# Side-chain replacements in a nanobody against a bacterial toxin

The target is a bacterial toxin: MNSRKLKSFLLTKDADSDLDEIFDYTEGEYGFNQAVKYLSDLDNLFEQLVQNPNLGRERNEIKKGIYSIIENEHIVFYEIHENHILIARVLHGRRDIPKFIK

The nanobody begins as this parent sequence: EVQLVESGGGLVQPGGSLRLSCAASGFYLLIKAMSWVRQAPGKGLEWVAVIEGVKGTIDYVDSVKGRFTISRDNAKKSLYLQMNSLRAEDTAVYYCAKILQPYEEIDSRGQGTLVTVSS

Computed backbone of the complex, before any changes:
């Protein structure tokens, strides 16, 4: 596929699955409208990272080149690449972070 | 398990219209980046239209702007492409795709539906 060079974000397969889990949990606990709002807030955060990749904190102690930023009860882990932000994981803050990031 | 099934292709004359449908399962359609991509005979894949995330942000390749409309129906778990003012150059196999990012990475796609625009 001929790609167009755009500043954007990409999701890993793991991050994509993380979002499904977050939507499912939030919908179950707080209802459909709240789940939509929360995922909208996450989407806004990802766009903000595209505009300003250094908003988060460098976390080299977890993995070289990984950054983190908190959104409500989740921690977004991302990498900064030449033409995009890679969203590596979106994990609940109570999880054992080193276990889920390699 | 992610499944995507396209339908609605066929033979149509230039200037005509078709509506493509994609039945999606195994994920929350509302929160994903979804795209229609196409492959003309002997060519590579070309992105056509994308709808992203819960906000439903939409974009099109320039060659189809004003002629094609992407939409989705979360209750029916379906993605659509309304194609108007069809041209011979639109002849291709059209695929519904779940993408990790528009324009660059397809995570899953269906088997495709053939659209032939010919006199």
């Amino acid at each position: 596929m001929n790609s167009r060079k755009l500043k954007s974000f990409l999701l890993t397969k793991d991050a994509d699955s993380d979002l499904d889990e977050i939507f499912d949990y939030t919908e179950g606990e707080y209802g459909f409208n709240q789940a939509v709002k929360y995922l909208s807030d996450l989407d806004n955060l990802f766009e903000q990272l595209v505009q300003n990749p250094n908003l988060g904190r460098e976390r080299n102690e977890i993995k070289k080149g990984i950054y983190s930023i908190i959104e409500n009860e989740h921690i977004v882990f991302y990498e900064i690449h030449e033409n995009h932000i890679l969203i590596a994981r979106v994990l609940h803050g109570r999880r054992d972070i080193p276990k889920f990031i390699k | 398990e992610v499944q995507l099934v396209e339908s609605g292709g066929g033979l149509v004359q230039p200037g005509g219209s078709l509506r493509l449908s994609c039945a999606a399962s195994g994920f929350y359609l509302l929160i994903k980046a979804m795209s229609w991509v196409r492959q003309a005979p002997g060519k590579g894949l070309e992105w056509v239209a994308v709808i992203e995330g819960v906000k439903g942000t939409i974009d099109y390749v320039d060659s189809v702007k004003g002629r094609f409309t992407i939409s989705r129906d979360n209750a029916k778990k379906s993605l659509y492409l309304q194609m108007n003012s069809l041209r011979a150059e639109d002849t291709a196999v059209y695929y519904c795709a779940k993408i990790l990012q528009p324009y660059e990475e397809i995570d899953s796609r269906g088997q495709g539906t053939l659209v032939t625009v010919s006199s």

All structures and binding effects described here are predicted by computation, and none is measured in a laboratory.

1. Problem: Nanobody Lys32, in CDR1, forms salt bridges with target Asp16 and Asp20, and also packs against Asp16 and hydrogen-bonds to its backbone. What does serine in place of Lys32 do? Solution: The candidate ranks far worse, and the parent sequence stays. No reliable binding pose emerges. Serine is short and neutral, so it probably cannot span the two aspartates or offset their charge.

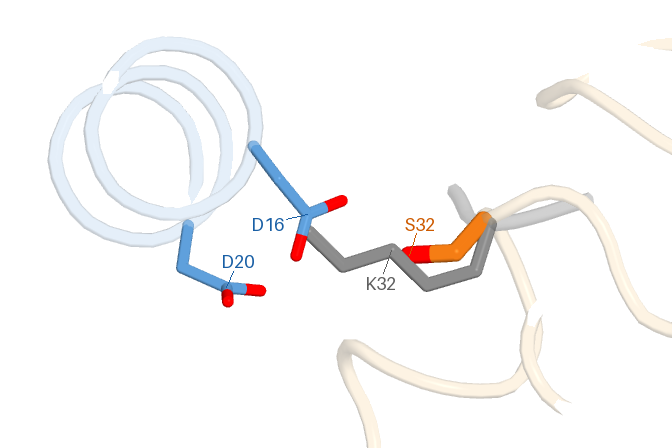
Serine in place of Lys32, overlaid on the parent's pose near target Asp16 and Asp20, with the old side chain gray, the new one orange and target residues blue. Each close-up shows one of several predicted models, with close polar atoms joined by dashes; the text follows the consensus of the predictions, so the two can differ.

2. Problem: In CDR1, nanobody Leu30 rests against target Phe23 and Phe32. How does isoleucine in place of Leu30 fare? Solution: It comes out ahead in the prediction and becomes the parent sequence. Ile30 meets the same two rings, while nanobody Val54 loses contact with target Leu39. Branching nearer the backbone may fit this aromatic patch better, but the contacts alone do not explain the gain.

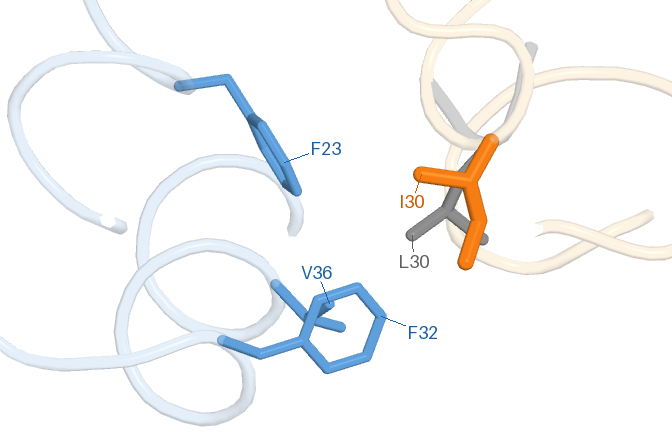
Isoleucine in place of Leu30, with target Phe23, Phe32 and Val36.

3. Problem: Nanobody Pro102, in CDR3, has no consistent contact with the toxin. What follows from tyrosine in place of Pro102? Solution: The ranking is essentially unchanged, and proline stays. Tyr102 lies against target Leu6 and Lys7 and hydrogen-bonds to the latter, while nanobody Ile31, Trp47 and Val54 also gain contacts. Extra contacts alone therefore do not guarantee a better rank.

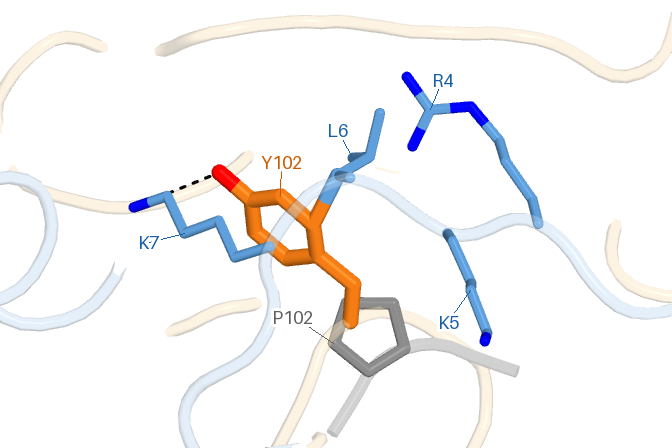
Tyrosine in place of Pro102, with target Arg4, Lys5, Leu6 and Lys7.

4. Problem: Nanobody Ile31, in CDR1, sits against target Leu19, Phe23 and Leu39. What is the effect of valine in place of Ile31? Solution: It is predicted to diminish binding greatly and is dropped. The nanobody cannot be placed on the toxin with confidence. Valine is only one carbon smaller, which suggests that this hydrophobic patch on the target's helices needs the longer reach.

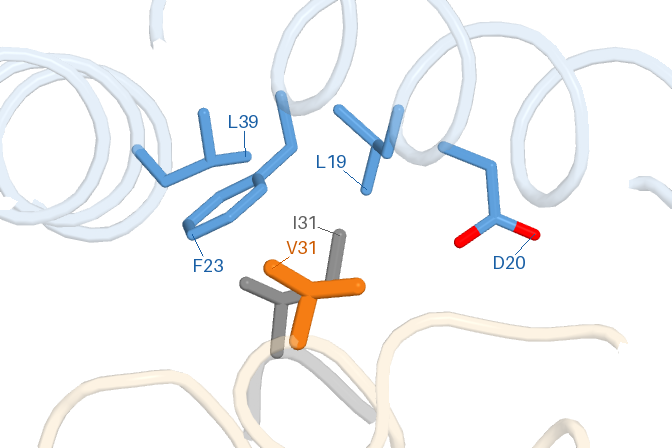
Valine in place of Ile31, with target Leu19, Asp20, Phe23 and Leu39.

5. Problem: A candidate has leucine in place of Ile31, valine in place of Lys55 (CDR2) and alanine in place of Tyr103 (CDR3). In the parent sequence, Ile31 touches target Leu19, Phe23 and Leu39, Lys55 hydrogen-bonds to target Asn44, and Tyr103 has no stable partner. How does it rank? Solution: It ranks worse and is set aside. The pose shifts, with Leu31 leaving target Phe23 and adding Phe9, Asp43 and Phe46. Val55 only grazes target Asp43, and Ala103 makes no lasting contact. Altered packing or the lost hydrogen bond could contribute, but no replacement is isolated.

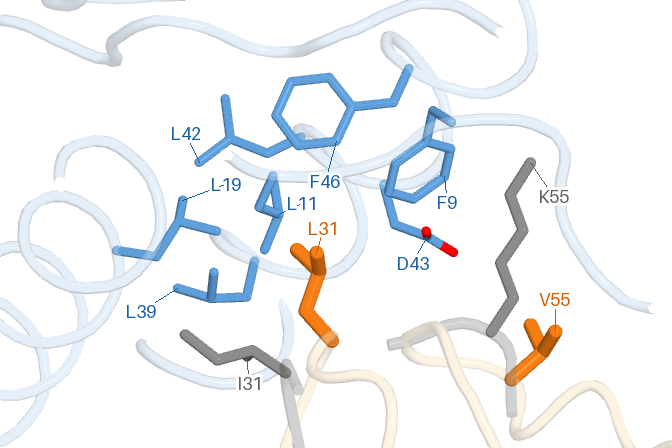
Leucine in place of Ile31 and valine in place of Lys55, with the parent overlaid on the new pose near target Phe9, Leu19, Leu39, Asp43 and Phe46.

6. Problem: Nanobody Lys32 pairs with target Asp16 and Asp20, Val54 in CDR2 touches target Val36 and Ser40, and Pro102 lacks a regular partner. What happens with histidine in place of Lys32, serine in place of Val54 and glutamine in place of Pro102? Solution: The combination underperforms in silico and is not kept. In a shifted pose, His32 hydrogen-bonds to both aspartates without salt bridges, Ser54 hydrogen-bonds to target Asp43, and Gln102 merely brushes the toxin. Nanobody Ile31 also loses target Phe23. Weaker charge pairing is one plausible cause among several.

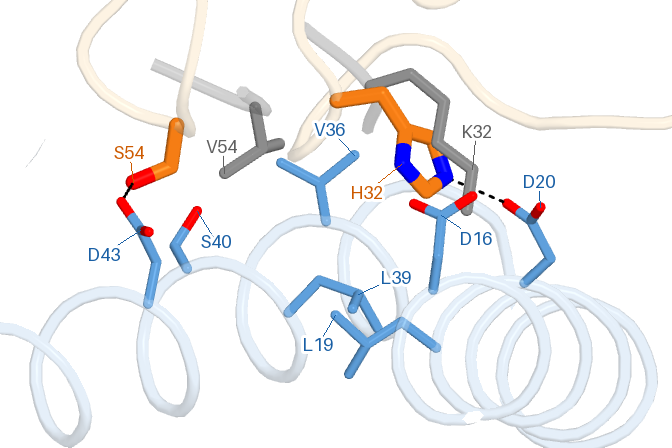
Histidine in place of Lys32 and serine in place of Val54, with target Asp16, Asp20, Val36, Ser40 and Asp43.

7. Problem: Nanobody Pro102 still has no lasting contact with the target. How does glycine in place of Pro102 compare? Solution: It is predicted to boost binding and joins the parent sequence. Gly102 only skims target Phe9 and Leu10, but nanobody Gln101 trades Leu10 for Phe9, Ile31 gains target Asp20, and Val54 regains target Leu39. Removing proline's rigid ring may let CDR3 settle more comfortably.

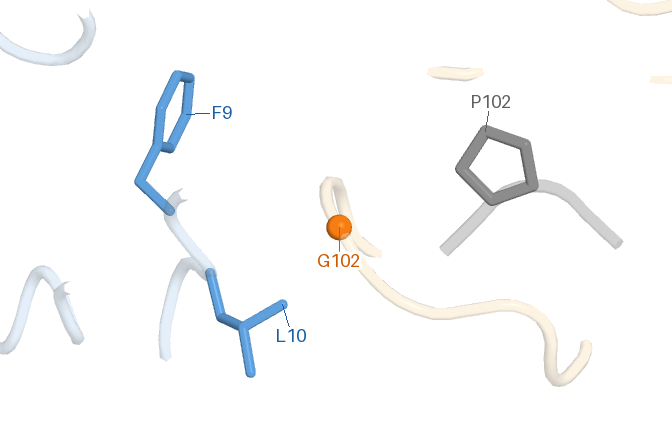
Glycine in place of Pro102, with the parent overlaid on the new pose near target Phe9 and Leu10.

8. Problem: Nanobody Tyr28, in CDR1, lies along target Asp20, Phe23 and Asp24, hydrogen-bonding to both aspartates. Ile30 touches target Phe23 and Phe32, and Asp107 in CDR3 forms a salt bridge with target Lys13. What comes of phenylalanine in place of Tyr28, tyrosine in place of Ile30 and glycine in place of Asp107? Solution: The candidate comes out far behind in the prediction and is discarded. It yields no dependable pose. A missing hydroxyl, crowding at position 30 or the lost salt bridge might each be responsible.

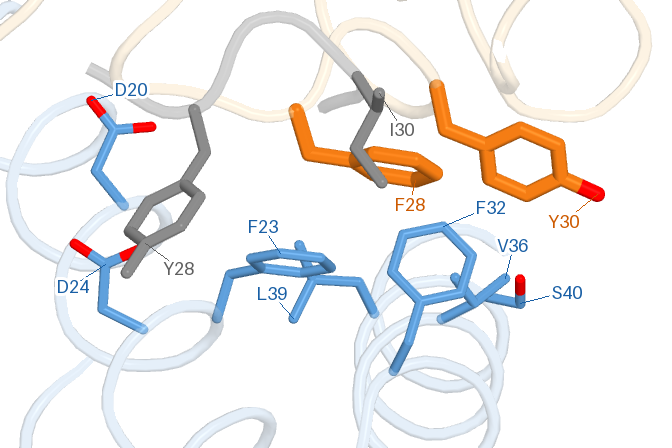
Phenylalanine in place of Tyr28 and tyrosine in place of Ile30, with target Asp20, Phe23, Asp24 and Phe32.

9. Problem: Nanobody Val54 contacts target Val36, Leu39 and Ser40. What does isoleucine in place of Val54 change? Solution: The prediction is about level, so the parent sequence stands. Ile54 touches target Val36 and Ser40 but not Leu39. This helical surface seems to accept the extra carbon without rewarding it.

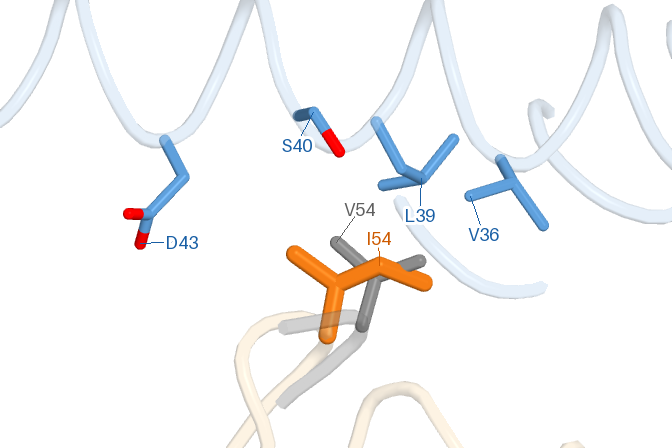
Isoleucine in place of Val54, with target Val36, Leu39, Ser40 and Asp43.

10. Problem: Nanobody Lys32 bridges target Asp16 and Asp20, Val54 meets target Val36, Leu39 and Ser40, and Tyr103 now leans on target Leu10. How do asparagine in place of Lys32, phenylalanine in place of Val54 and leucine in place of Tyr103 perform together? Solution: They are computed to be strongly unfavorable and are not carried forward. The bound arrangement is too uncertain to read. Losing the positive charge could suffice, judging by candidate 1, though the other replacements may add to the cost.

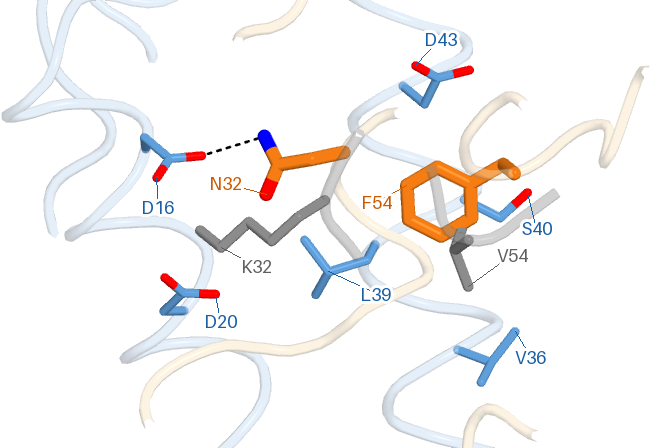
Phenylalanine in place of Val54 and asparagine in place of Lys32, with target Asp16, Asp20, Val36, Leu39 and Ser40.

11. Problem: Nanobody Tyr28 contacts target Asp20, Phe23 and Asp24, with a backbone hydrogen bond to Asp20 and another hydrogen bond to Asp24. What is expected from histidine in place of Tyr28? Solution: It ranks about the same, and tyrosine remains. His28 reproduces all these interactions, so a smaller polar ring appears able to do the same job.

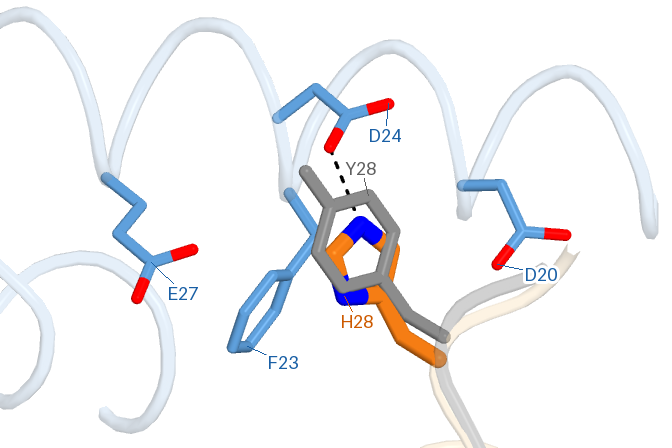
Histidine in place of Tyr28, with target Asp20, Phe23, Asp24 and Glu27.

12. Problem: Nanobody Lys55 now forms a salt bridge with target Asp43 as well as a hydrogen bond to Asn44. How does glycine in place of Lys55 fare? Solution: It underperforms by a wide margin in silico, and lysine stays. Gly55 has no persistent contact, while nanobody Ile31 and Gln101 lose packing against target Asp20 and Leu11, respectively. The lysine probably anchors CDR2, and glycine may also loosen the loop.

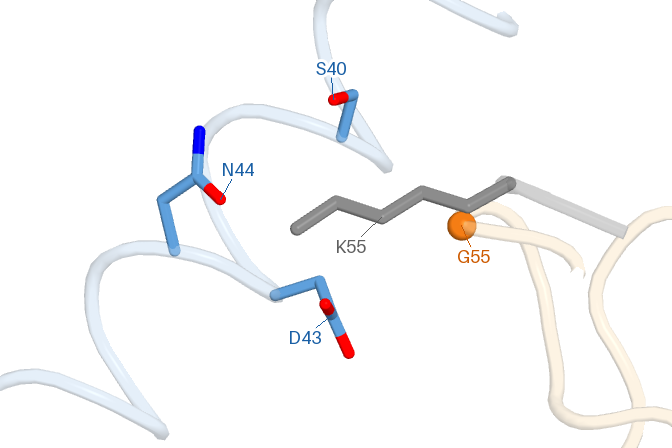
Glycine in place of Lys55, with target Ser40, Asp43 and Asn44.

13. Problem: Nanobody Tyr103 rests on Leu10, in a strand of the target. Where does isoleucine in place of Tyr103 rank? Solution: It ranks worse than the parent sequence, which is retained. Ile103 still touches target Leu10, but nanobody Ile31 loses target Leu39. A flat ring may support the overall fit better than a branched side chain, although the local contacts do not show why.

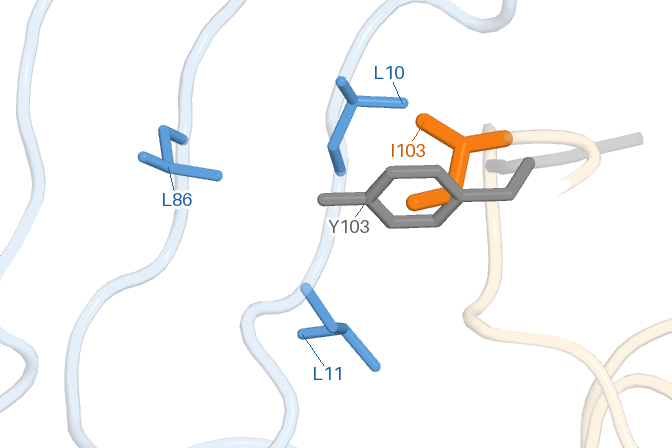
Isoleucine in place of Tyr103, with target Leu10, Leu11 and Leu86.

14. Problem: Nanobody Gly102 makes only glancing contact with target Phe9 and Leu10. What does phenylalanine in place of Gly102 do? Solution: It is predicted to diminish binding, so glycine stays. Phe102 packs against target Leu10 and His84. Neighboring Gln101 gains target Leu10 but loses its packing and backbone hydrogen bond with Leu11. The ring's contacts apparently come at the expense of the loop's pairing with the target strand.

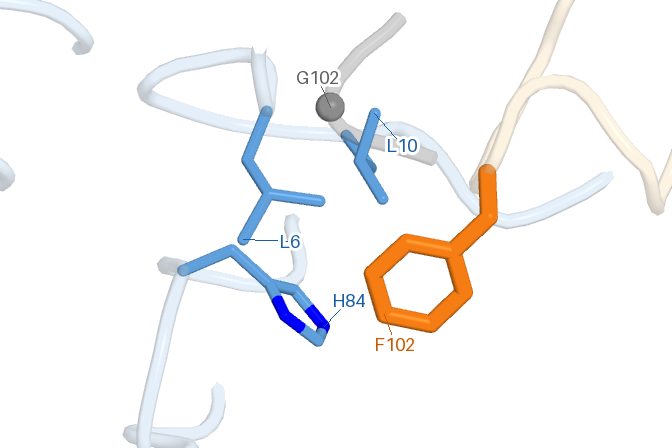
Phenylalanine in place of Gly102, with the parent overlaid on the new pose near target Leu6, Leu10 and His84.

15. Problem: Nanobody Gln101, in CDR3, touches target Phe9 and Leu11 and shares a backbone hydrogen bond with Leu11. How does phenylalanine in place of Gln101 compare? Solution: The replacement is computed to be roughly neutral and is not adopted. Phe101 keeps the same interactions. A bond between backbones needs no particular side chain, which may explain the tolerance.

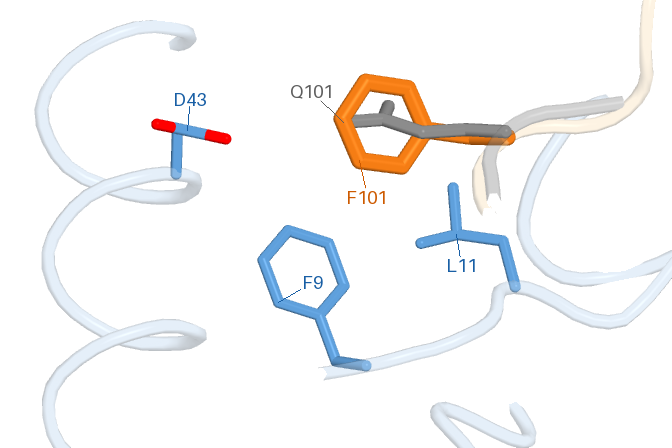
Phenylalanine in place of Gln101, with target Phe9, Leu11 and Asp43.

16. Problem: Nanobody Tyr28 contacts target Asp20, Phe23 and Asp24, Val54 meets target Val36, Leu39 and Ser40, and Gln101 lies on target Phe9 and Leu11. What results from valine in place of Tyr28, isoleucine in place of Val54 and glutamate in place of Gln101? Solution: The candidate outperforms the parent sequence in silico and succeeds it. Val28 keeps target Asp20 and Phe23 but gives up Asp24, and Ile54 touches target Val36 and Leu39. Glu101 adds a salt bridge with target Lys7, though it loses the backbone bond to Leu11 and approaches the like charge of target Asp43. The new salt bridge may help, but the gain belongs to the set, and Ile54 alone is neutral.

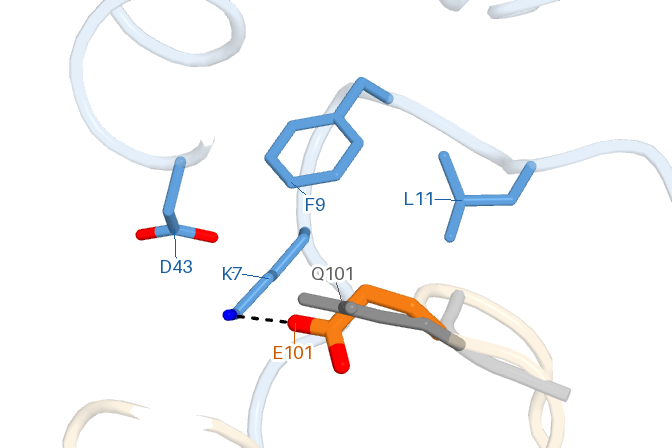
Glutamate in place of Gln101, with target Lys7, Phe9, Leu11 and Asp43.

17. Problem: Nanobody Tyr103 touches target Leu10 and now hydrogen-bonds to the backbone of Leu11. What is the effect of phenylalanine in place of Tyr103? Solution: The two come out about even in the prediction, and tyrosine is kept. Phe103 holds target Leu10 without the hydrogen bond, and nanobody Glu52 loses a salt bridge with target Arg4. Taken with candidate 13, this suggests that the ring matters more than its hydroxyl.

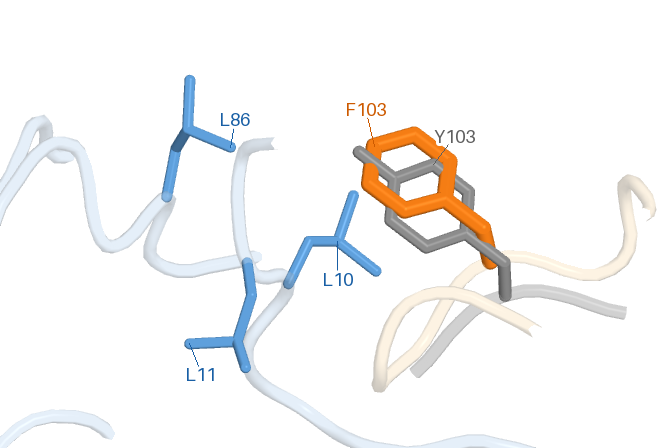
Phenylalanine in place of Tyr103, with target Leu10, Leu11 and Leu86.

18. Problem: Nanobody Glu104, in CDR3, lies against target Leu6. How does leucine in place of Glu104 perform? Solution: Predicted binding hardly changes, and the parent sequence stands. Leu104 touches target Arg4 as well as Leu6, while nanobody Tyr103 loses its hydrogen bond to target Leu11. The negative charge seems dispensable at this position beside the target's loop.

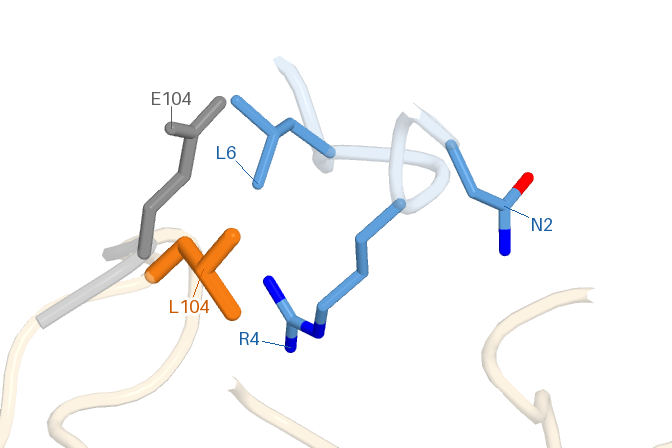
Leucine in place of Glu104, with target Asn2, Arg4 and Leu6.

19. Problem: Nanobody Lys32 pairs with target Asp16 and Asp20. In CDR2, Val50 touches target Arg4 and Glu52 forms a salt bridge with it. What happens with tyrosine in place of Lys32, threonine in place of Val50 and leucine in place of Glu52? Solution: The candidate ranks far worse and is dropped. No trustworthy pose is found. Removing charged partners at two sites is a likely cause, although the three effects cannot be separated.

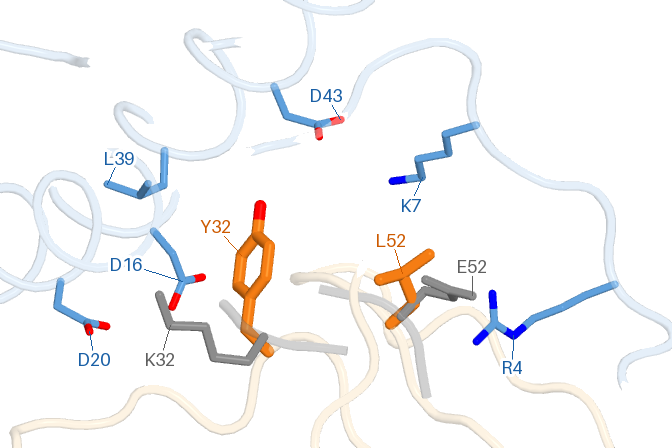
Tyrosine in place of Lys32 and leucine in place of Glu52, overlaid on the parent's pose near target Arg4, Lys7, Asp16 and Asp20.

The best design overall is candidate 16: EVQLVESGGGLVQPGGSLRLSCAASGFVLIIKAMSWVRQAPGKGLEWVAVIEGIKGTIDYVDSVKGRFTISRDNAKKSLYLQMNSLRAEDTAVYYCAKILEGYEEIDSRGQGTLVTVSS

It differs from the start by Val28, Ile30, Ile54, Glu101 and Gly102. It ranks far better than the starting nanobody, and its interface is predicted with moderate confidence.

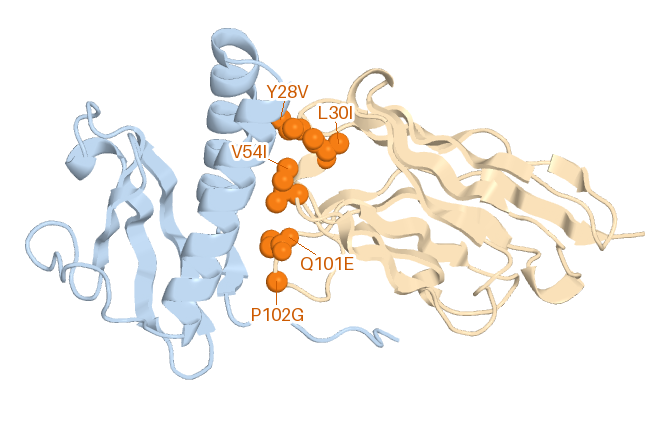
The whole final complex, with the target pale blue, the nanobody pale orange and the side chains that differ from the start as orange spheres.

Against this toxin, the predictions favor hydrophobic packing flanked by matched charges. Single replacements point most strongly to three nanobody residues: Lys32 facing target Asp16 and Asp20, Lys55 facing target Asp43, and Ile31 against target Leu19, Phe23 and Leu39. Isoleucine is also preferred to leucine at nanobody position 30, beside target Phe23 and Phe32. Further modelled salt bridges join nanobody Glu52, Lys98, Glu101 and Asp107 to target Arg4, Asp16, Lys7 and Lys13, respectively, though none is tested alone.

In CDR3, the predictions favor a flexible glycine at 102 and an aromatic ring at 103, against target Leu10. Nanobody positions 28, 54, 101 and 104 allow some variety. The changes to avoid, by these predictions, are removing Lys32 or Lys55, shortening Ile31, trading the ring at 103 for a branched side chain, and putting a bulky ring in place of Gly102.